One phenylalanine gives this site its character: it sits in a loop of the target, with hydrophobic residues just before it and two aspartates just after. The target is a Knr4/Smi1-like domain-containing protein from Aspergillaceae, and the binder is a nanobody. Every structure and outcome here is computed from modeled complexes of the two; none is measured.

Target sequence: MSYIPPGWSEERLRTATVDDLRQVPEECLHDIDDEILENVEARKVVCQAQHNEHYRLERERRGLPPAPPKPLFEEPVDAVVQVVERAGFDDFGFIIFRAEYSDEERWDTWQEQFLKRLDDSLAQASGGKRIEEKLLTPIFDDSDLHGATLEQIQEAFETYNENEGVPPGLYVGWCVVVDKAAMESLLNPVEGEEPWVIAMDLSFDHTSEVPEGEYPGYIRVAVDSVIPEFYPFVTIMTPPELWASANPIWKSAY

Starting nanobody: QVQLQESGGGLVQAGGSLRLSCAASGRTLSLNSMGWFRQAPGKEREFVAAVNWLSGKTYNADSVKGRFTISRDNAKNTVSLQMNSLKPEDTAVYYCAATRLSPRRLDVLAYWGQGTQVTVSS

Modelled complex:
């Protein structure tokens, strides 16, 4: 049975808009059955409220401290736009390390498809067109990195950062790594699997052996999530928290 | 929205040296590769050298290997071509190019400068 706000009819709930739902106490929204709602945007609000409640309960079960939920009635722009605009970044994104050099034509095909997906996913984000020209995904292209380990990539990043410095809005705590498997996930997709890249934690000790089942210092992130979802959430969640929310490819914090 | 401006061309005697420079302006951090092409009268445009913006890794055409050195200065948004042991065959208009793609694809989806004349006399 769905919760019905006091004084509302079933018809009022069924036809409720987002503005109508603003009148409902926020703590009650997750008790509404989203399938009742005809308005697509109102349904998304209720679905997010349900997800926020499940997320809260799951963190409690794991013994983790409370985290702020995703706001239900935020500004009409997505988190990536909010982060970039509030910080006043002139440029934003990730440095990409190329780790596969066996076939230059195949790399060029991958790069074209990857960049199109990044551009498309940002353009589809609410307010994303306002920051499109700020997006940077510069590629570190050095064939000595063919088949490089994450430790070797970390060394290359540290050398680059010491010599040149990383522009504001490009994180120094994370970079993207593209190896053969990441390329094949996009070029030879398997039905039901998202194309992905490696997000590498640059503060992690990649020289250490990682016990099975523990955070390994990297996360496979869906290509379509890199900019609109992963970028804003690396400033909000710790690396183990981000890793724990992957299934096994990370798509969203919530 | 990238603009490229070459400088440093001119007349030089065979065996001499010149240094070309290319200043990039606009959204230059969106570039992955920069470098140089040249075109002699009546000939097709020919690759000379390219560099990856971040790594500094360079690529040279066989015809200039050992004589030309490409370098970049990310702080100044410039790419330079040091040309030594110049020959009359090096006479051409030299064009700066930049792209989002790899250094081996410098002429694909590229921004181009206006060109600068290099003339090598006997």
């Amino acid at each position: 049975m769905s919760y019905i706000p006091p004084g509302w009819s079933e018809e009022r709930l069924r036809t409720a808009t987002v503005d109508d739902l603003r009148q409902v106490p926020e703590e009650c929204l997750h008790d509404i059955d989203d399938e009742i709602l005809e308005n697509v945007e109102a349904r998304k609000v209720v679905c997010q409220a349900q997800h926020n409640e499940h997320y809260r309960l799951e963190r409690e079960r794991r013994g983790l401290p409370p985290a702020p939920p995703k706001p239900l009635f935020e500004e009409p722009v997505d988190a990536v736009v909010q982060v970039v605009e509030r910080a006043g970044f002139d440029d934003f994104g990730f440095i990409i390390f190329r780790a596969e050099y066996s076939d230059e034509e195949r790399w060029d095909t991958w790069q074209e498809q990857f960049l199109k997906r990044l551009d498309d996913s940002l353009a589809q984000a609410s307010g994303g067109k306002r920051i499109e020209e700020k997006l940077l995904t510069p590629i570190f292209d050095d064939s000595d990195l063919h088949g490089a380990t994450l430790e070797q990539i970390q060394e290359a990043f540290e050398t680059y950062n010491e010599n040149e410095g990383v522009p504001p809005g490009l994180y120094v705590g994370w970079c993207v790594v593209v190896d053969k498997a990441a390329m094949e996930s996009l070029l030879n997709p398997v039905e039901g699997e998202e194309p992905w890249v490696i997000a590498m934690d640059l503060s992690f000790d990649h020289t250490s052996e990682v016990p099975e089942g523990e955070y390994p210092g990297y996360i496979r992130v869906a290509v379509d999530s890199v900019i609109p979802e992963f970028y804003p959430f690396v400033t909000i969640m710790t690396p183990p928290e981000l890793w724990a929310s992957a299934n096994p490819i990370w798509k969203s914090a919530y | 929205q990238v603009q490229l401006q070459e400088s440093g061309g001119g007349l030089v005697q065979a065996g001499g040296s010149l240094r070309l420079s290319c200043a990039a302006s606009g959204r230059t951090l969106s570039l992955n590769s920069m470098g140089w092409f040249r075109q002699a009268p009546g000939k097709e445009r020919e690759f000379v050298a390219a560099v990856n913006w971040l790594s500094g890794k360079t690529y040279n055409a066989d015809s200039v290997k050992g004589r030309f050195t490409i370098s970049r200065d990310n702080a100044k948004n410039t790419v330079s071509l040091q040309m030594n042991s110049l020959k009359p065959e090096d006479t051409a208009v030299y064009y700066c190019a930049a792209t989002r793609l790899s250094p081996r694809r410098l002429d694909v989806l590229a921004y181009w400068g206006q060109g600068t004349q290099v003339t090598v006399s006997s």

Both chains are numbered sequentially from their first residue. The target's phenylalanine is Phe140, which follows Pro138 and Ile139 and precedes Asp141 and Asp142. Nearby helices add more acid, including Glu104, Asp108, Glu112 and Asp119. In the starting model, the nanobody's Leu54 rests on Phe140, while several of its arginines face the acidic residues. Each design below changes the reference, meaning the best design so far.

Design 1: positions 29 and 55

Leu29 to Arg, in CDR1, is combined with Ser55 to Gly, in CDR2. How does the pair compare with the starting design, the first reference?

Prediction: predicted affinity falls sharply, and the reference stays. Arg29 keeps Leu29's contacts with target Leu136 and Pro167 and adds a salt bridge to Asp91. Ser55 had lain against Phe140 and hydrogen-bonded to the backbone of Asp141; Gly55 only grazes this loop. Binder Asn52 also loses its hydrogen bonds to the backbone of Ile139 and Asp141. Perhaps the new salt bridge cannot repay these losses, but the pair does not show which mutation is responsible.

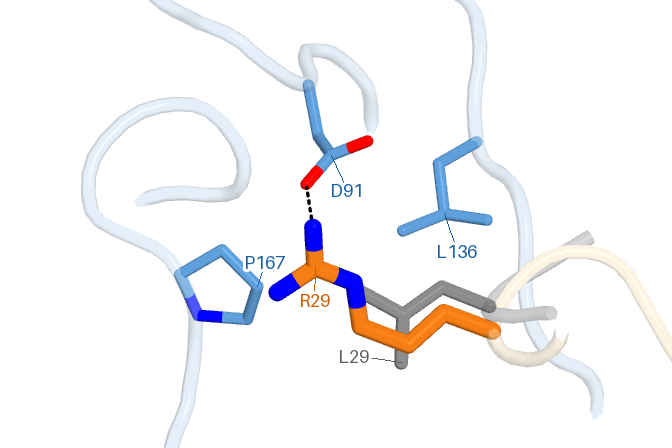
Leu29 to Arg, with the old side chain in gray, the new one in orange and target residues Asp91, Leu136 and Pro167 in blue. The close-ups each come from a single predicted structure, whose polar contacts are dashed; a bond that most other predictions lack is treated as absent in the text.

Design 2: positions 54 and 104

Leu54 to Arg, in CDR2, joins Arg104 to His, in CDR3. Does the reference gain or lose?

Prediction: it keeps its place, because predicted affinity falls sharply for the new design. Leu54 had covered Pro138, Phe140 and Tyr160, and Arg104 had lain along Glu104. The model places neither replacement with confidence. A charged side chain is probably a poor match for the hydrophobic surface under position 54, though the two effects cannot be separated.

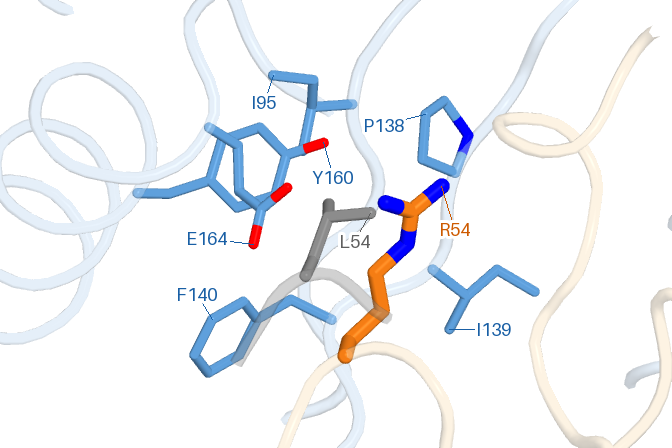
Leu54 to Arg, shown with target residues including Pro138, Ile139, Phe140 and Tyr160.

Design 3: position 57

Lys57 to Arg swaps one positive side chain for another in CDR2. Does the difference matter?

Prediction: predicted affinity stays about level, so the mutation is not carried forward. Lys57 formed salt bridges with Asp142 and Asp144, whereas Arg57 makes only light contact with Asp141, Asp142 and Ser143. Elsewhere, binder Asn32 gains a hydrogen bond to the backbone of Thr137. The salt bridges at position 57 may therefore contribute little.

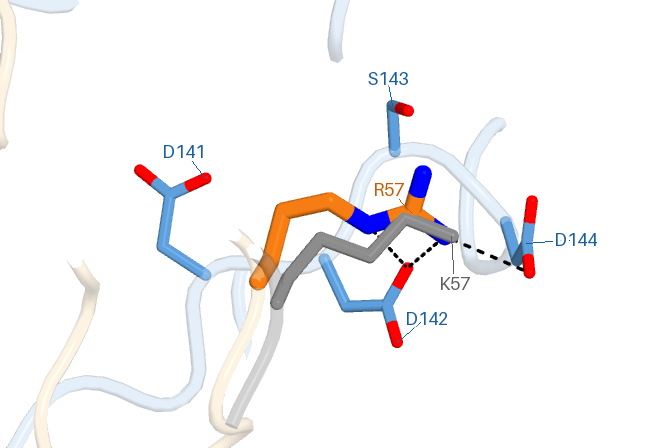
Lys57 to Arg, shown with target residues Asp141, Asp142, Ser143 and Asp144.

Design 4: position 54

Leu54 to Phe puts an aromatic ring in CDR2. Is the larger hydrophobic side chain an advantage?

Prediction: there is no clear change in predicted affinity, and the reference remains. Phe54 keeps the contacts with Pro138, Phe140 and Tyr160 and adds Ile139. Arg27, Asn32 and Arg100 of the binder gain hydrogen bonds, while Asn52 loses one and Lys57 loses its salt bridge to Asp144. Both side chains are hydrophobic, which likely explains why the site accepts either.

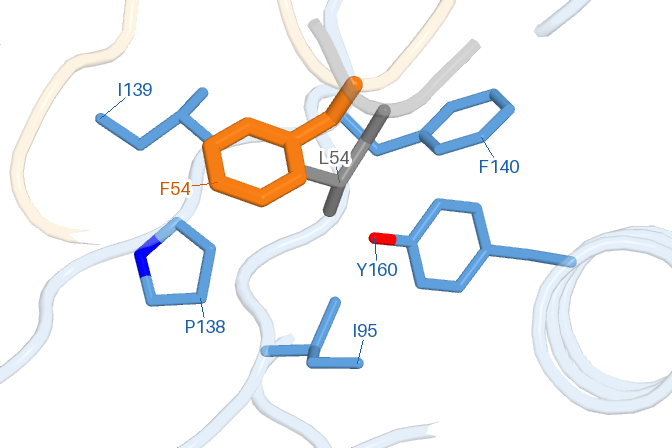
Leu54 to Phe, shown with target residues Ile95, Pro138, Ile139, Phe140 and Tyr160.

Design 5: position 31

Leu31 to Val trims a hydrophobic side chain in CDR1. Can so small a mutation register?

Prediction: yes, predicted affinity rises, and Val31 enters the reference. Neither Leu31 nor Val31 has a lasting contact with the target. The changes lie elsewhere: Asn32 now hydrogen-bonds to the backbone of Thr137, Arg100 hydrogen-bonds to Thr137, and Leu101 settles against Gln111. The contacts do not show how position 31 would bring this about.

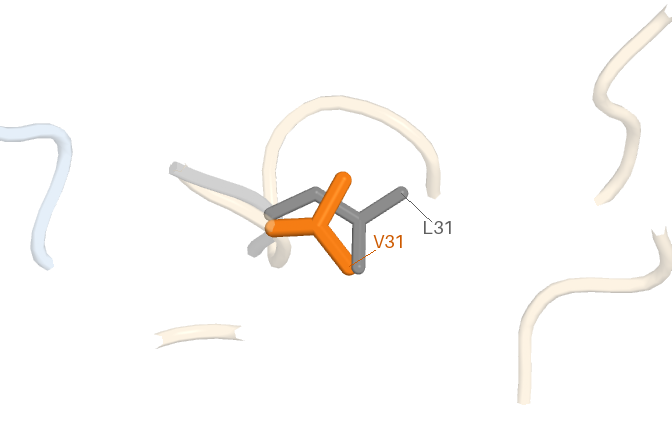
Leu31 to Val, with no target residue close enough to be drawn.

Design 6: positions 54 and 104

Leu54 to Arg returns, now with Arg104 to Tyr. Does the new partner alter the result?

Prediction: predicted affinity falls sharply, leaving the reference unchanged. Leu54 had been set against Pro138, Phe140 and Tyr160; Arg104 had touched Glu104 and formed a salt bridge with Asp108. Again, neither new side chain has a trustworthy position. Tyr104 lacks the positive charge that paired with Asp108, a plausible part of the loss, but Arg54 is present too and the shares remain unknown.

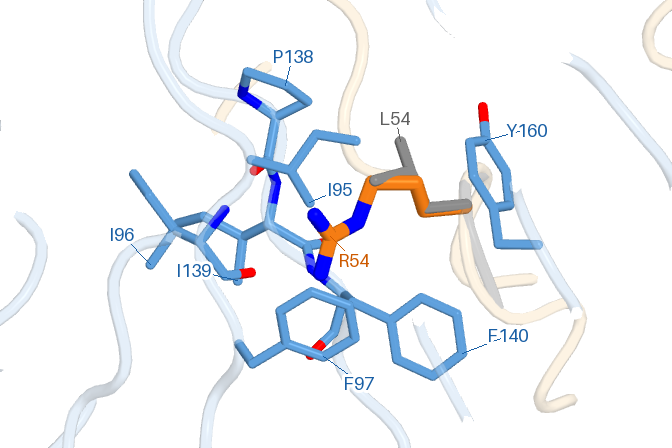
Leu54 to Arg, laid onto the earlier design's pose, with target residues including Pro138, Ile139, Phe140 and Tyr160.

Design 7: position 55

Ser55 to Gln lengthens a polar side chain in CDR2. Does the extra reach help?

Prediction: predicted affinity falls sharply, and Ser55 is retained. Gln55 still touches Phe140 and now Asp141, but the hydrogen bond from Ser55 to the backbone of Asp141 is gone. Asn32 also loses its hydrogen bonds to the backbone of Thr137 and Ile139. The longer side chain may simply be too large for this spot.

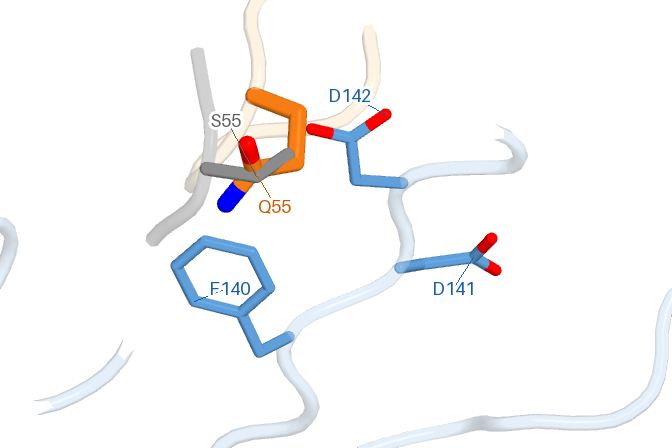
Ser55 to Gln, shown with target residues Phe140, Asp141 and Asp142.

Design 8: position 102

Ser102 to Glu introduces a negative charge in CDR3. How does the site receive it?

Prediction: badly, as predicted affinity falls sharply and the mutation is dropped. Ser102 had hydrogen-bonded to Asp108, and its backbone to Gln111. Glu102 instead touches Trp107 and sits near Glu104, Asp108 and Asp141, while binder Arg104 loses its salt bridge to Asp108. Repulsion between negative charges is the likely cause.

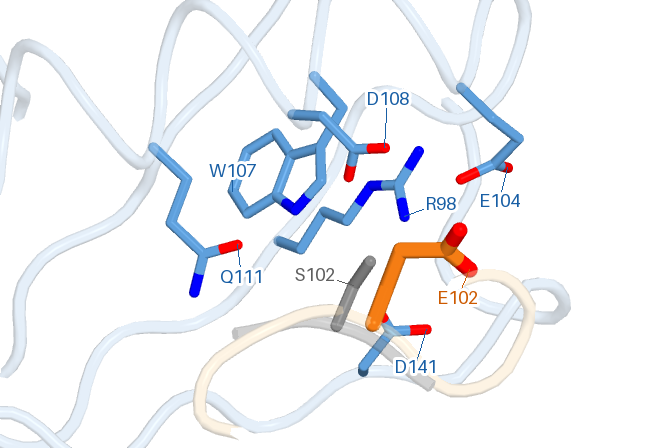
Ser102 to Glu, shown with target residues including Glu104, Trp107, Asp108 and Asp141.

Design 9: position 101

Leu101 to Ala removes most of a side chain in CDR3. How much is lost?

Prediction: very little, with predicted affinity roughly unchanged and the reference kept. Leu101 had rested on Gln111; Ala101 only brushes Asp108 and Gln111. Other contacts shift both ways: Ser102 gains a hydrogen bond to Glu104, while Tyr59 loses one to Asp141. The hydrophobic bulk of Leu101 probably earns little beside polar Gln111.

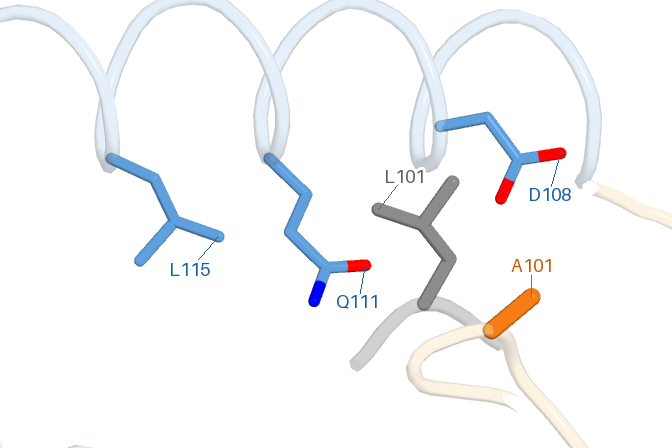
Leu101 to Ala, shown with target residues Asp108, Gln111 and Leu115.

Design 10: position 102

Ser102 to Arg brings a positive charge to CDR3. Does it improve on serine?

Prediction: not detectably; predicted affinity holds steady and Ser102 stays. Arg102 forms salt bridges with Glu104 and Asp108, but it also lies near the target's own Arg98. Hydrogen bonds from Asn32 to the backbone of Thr137 and from Arg100 to Thr137 disappear. Attraction to the acids may be offset by repulsion from Arg98.

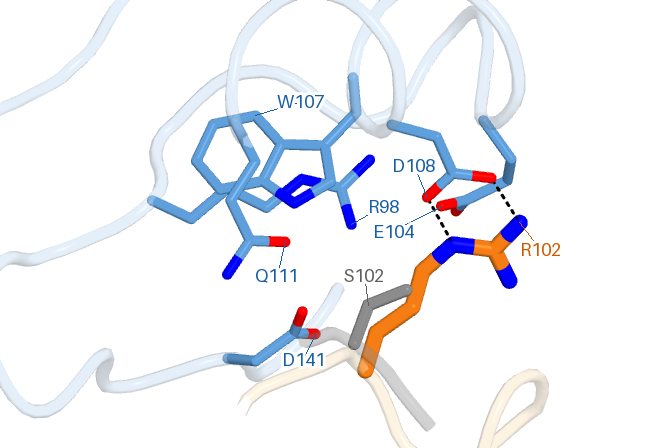
Ser102 to Arg, shown with target residues including Arg98, Glu104 and Asp108.

Design 11: position 27

Arg27 to His shortens a basic side chain in CDR1. Can histidine do the same work?

Prediction: not fully, since predicted affinity falls, and Arg27 remains. Arg27 had a salt bridge with Asp91, hydrogen bonds to the backbone of Glu133 and Lys134, and contact with the Lys134 side chain. His27 keeps only a hydrogen bond to Asp91. Histidine is smaller and usually uncharged near neutral pH, which probably limits its reach and its pull on the aspartate.

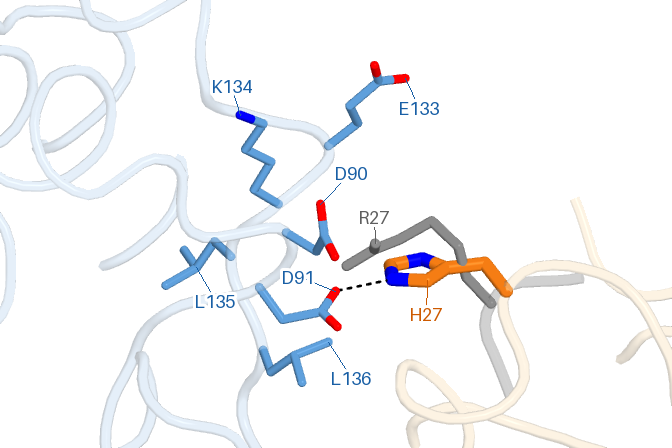
Arg27 to His, shown with target residues including Asp91, Glu133 and Lys134.

Design 12: position 101

Leu101 to Gln makes this CDR3 side chain polar. What follows?

Prediction: predicted affinity rises, and Gln101 joins the reference. The side chain now lies against Glu112 instead of Gln111. Nearby, Arg105 gains a hydrogen bond to Thr109, though the backbone of Ser102 gives up its bond to Gln111. A polar side chain probably suits these polar neighbors better than leucine.

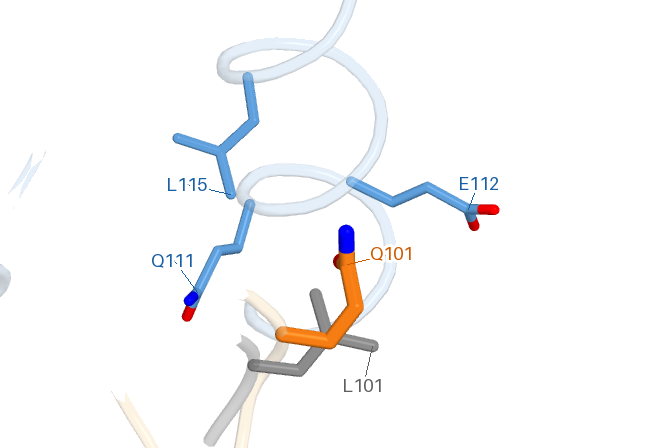
Leu101 to Gln, shown with target residues Gln111, Glu112 and Leu115.

Design 13: positions 54 and 100

Leu54 to Ile, in CDR2, is paired with Arg100 to Asn, in CDR3. Does the reference survive the challenge?

Prediction: it does, as predicted affinity falls sharply for the pair. Ile54 retains contact with Pro138, Ile139, Phe140 and Tyr160. Asn100 keeps the backbone hydrogen bond to Gln111 but loses the contact with Leu115, the salt bridge to Asp119 and the hydrogen bond to Thr137. The missing charge at position 100 is the likelier problem, though nothing here tests it alone.

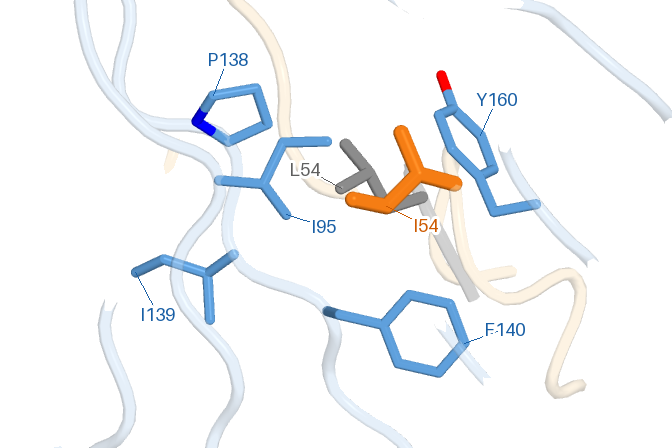
Leu54 to Ile, shown with target residues Ile95, Pro138, Ile139, Phe140 and Tyr160.

Design 14: positions 29 and 54

Leu29 to Asn, in CDR1, and Leu54 to Lys, in CDR2, replace two hydrophobic side chains. Can polar ones stand in?

Prediction: predicted affinity falls sharply, and both leucines stay. Leu29 had touched Leu136 and Pro167, and Leu54 had covered Pro138, Ile139, Phe140 and Tyr160. The model cannot settle either replacement. Loss of hydrophobic contact is a reasonable explanation, but the two positions cannot be judged separately.

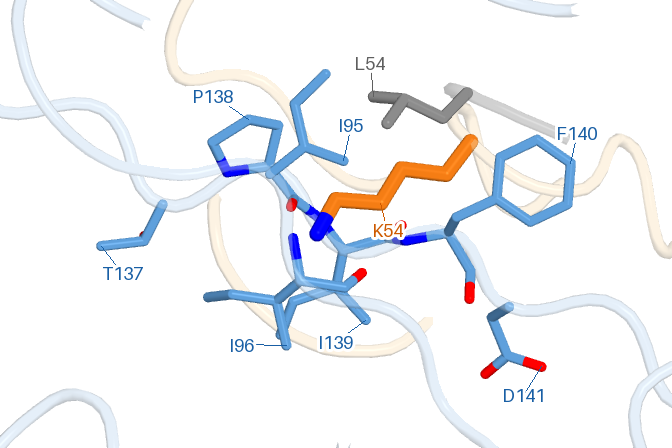
Leu54 to Lys, laid onto the earlier design's pose, with target residues including Pro138, Ile139, Phe140 and Asp141.

Design 15: positions 57 and 109

Lys57 to Ser, in CDR2, accompanies Leu109 to Asn, in CDR3. Where does this leave the reference?

Prediction: predicted affinity rises, and the pair becomes the reference. Lys57 had lain against Asp142; Ser57 instead hydrogen-bonds to the backbone of Asp141. Position 109 has no lasting target contact before or after. The new hydrogen bond may help, but the rise belongs to the pair and cannot be divided.

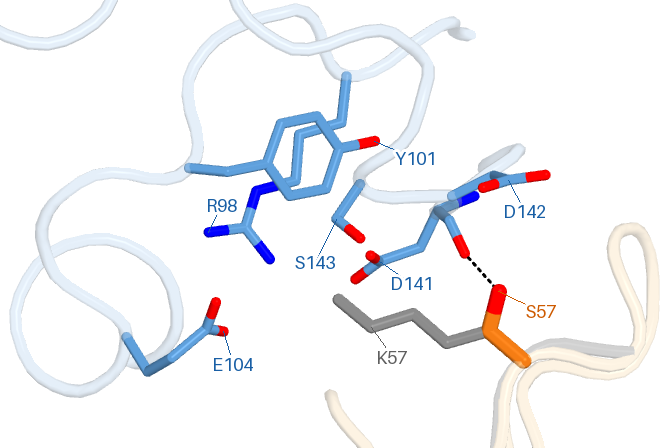
Lys57 to Ser, shown with target residues including Asp141, Asp142 and Ser143.

What the target wants

The last design is the best overall, with predicted affinity far above the start. It carries Leu31 to Val, Lys57 to Ser, Leu101 to Gln and Leu109 to Asn.

Final nanobody: QVQLQESGGGLVQAGGSLRLSCAASGRTLSVNSMGWFRQAPGKEREFVAAVNWLSGSTYNADSVKGRFTISRDNAKNTVSLQMNSLKPEDTAVYYCAATRQSPRRLDVNAYWGQGTQVTVSS

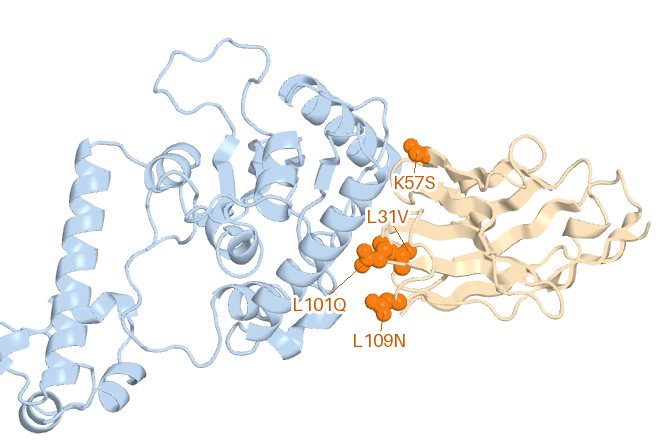
The whole final complex, with the target in pale blue, the binder in pale orange and the side chains that differ from the start as orange spheres.

The predictions favor a hydrophobic side chain at binder position 54, over Pro138, Ile139, Phe140 and Tyr160. Leucine and phenylalanine are about equal there; arginine and lysine appear only in designs that fall sharply, always beside another mutation. Leu29, against Leu136 and Pro167, also looks worth keeping, though it is never tested alone.

Beside Phe140, position 55 favors serine: glutamine alone is much worse, and glycine fails in a pair. Position 57 does not seem to need a positive charge, since arginine matches lysine and serine belongs to an improved pair.

Facing the acidic residues, Arg27 is clearly preferred to histidine. Arg100 and Arg104 make fitting contacts, but their replacements are tested only in pairs. Position 102 accepts serine or arginine, while glutamate is the mutation to avoid. At position 101, glutamine is favored over leucine, which alanine merely equals.

Finally, Val31 improves the prediction without touching the target, a reminder that contacts alone do not explain every result.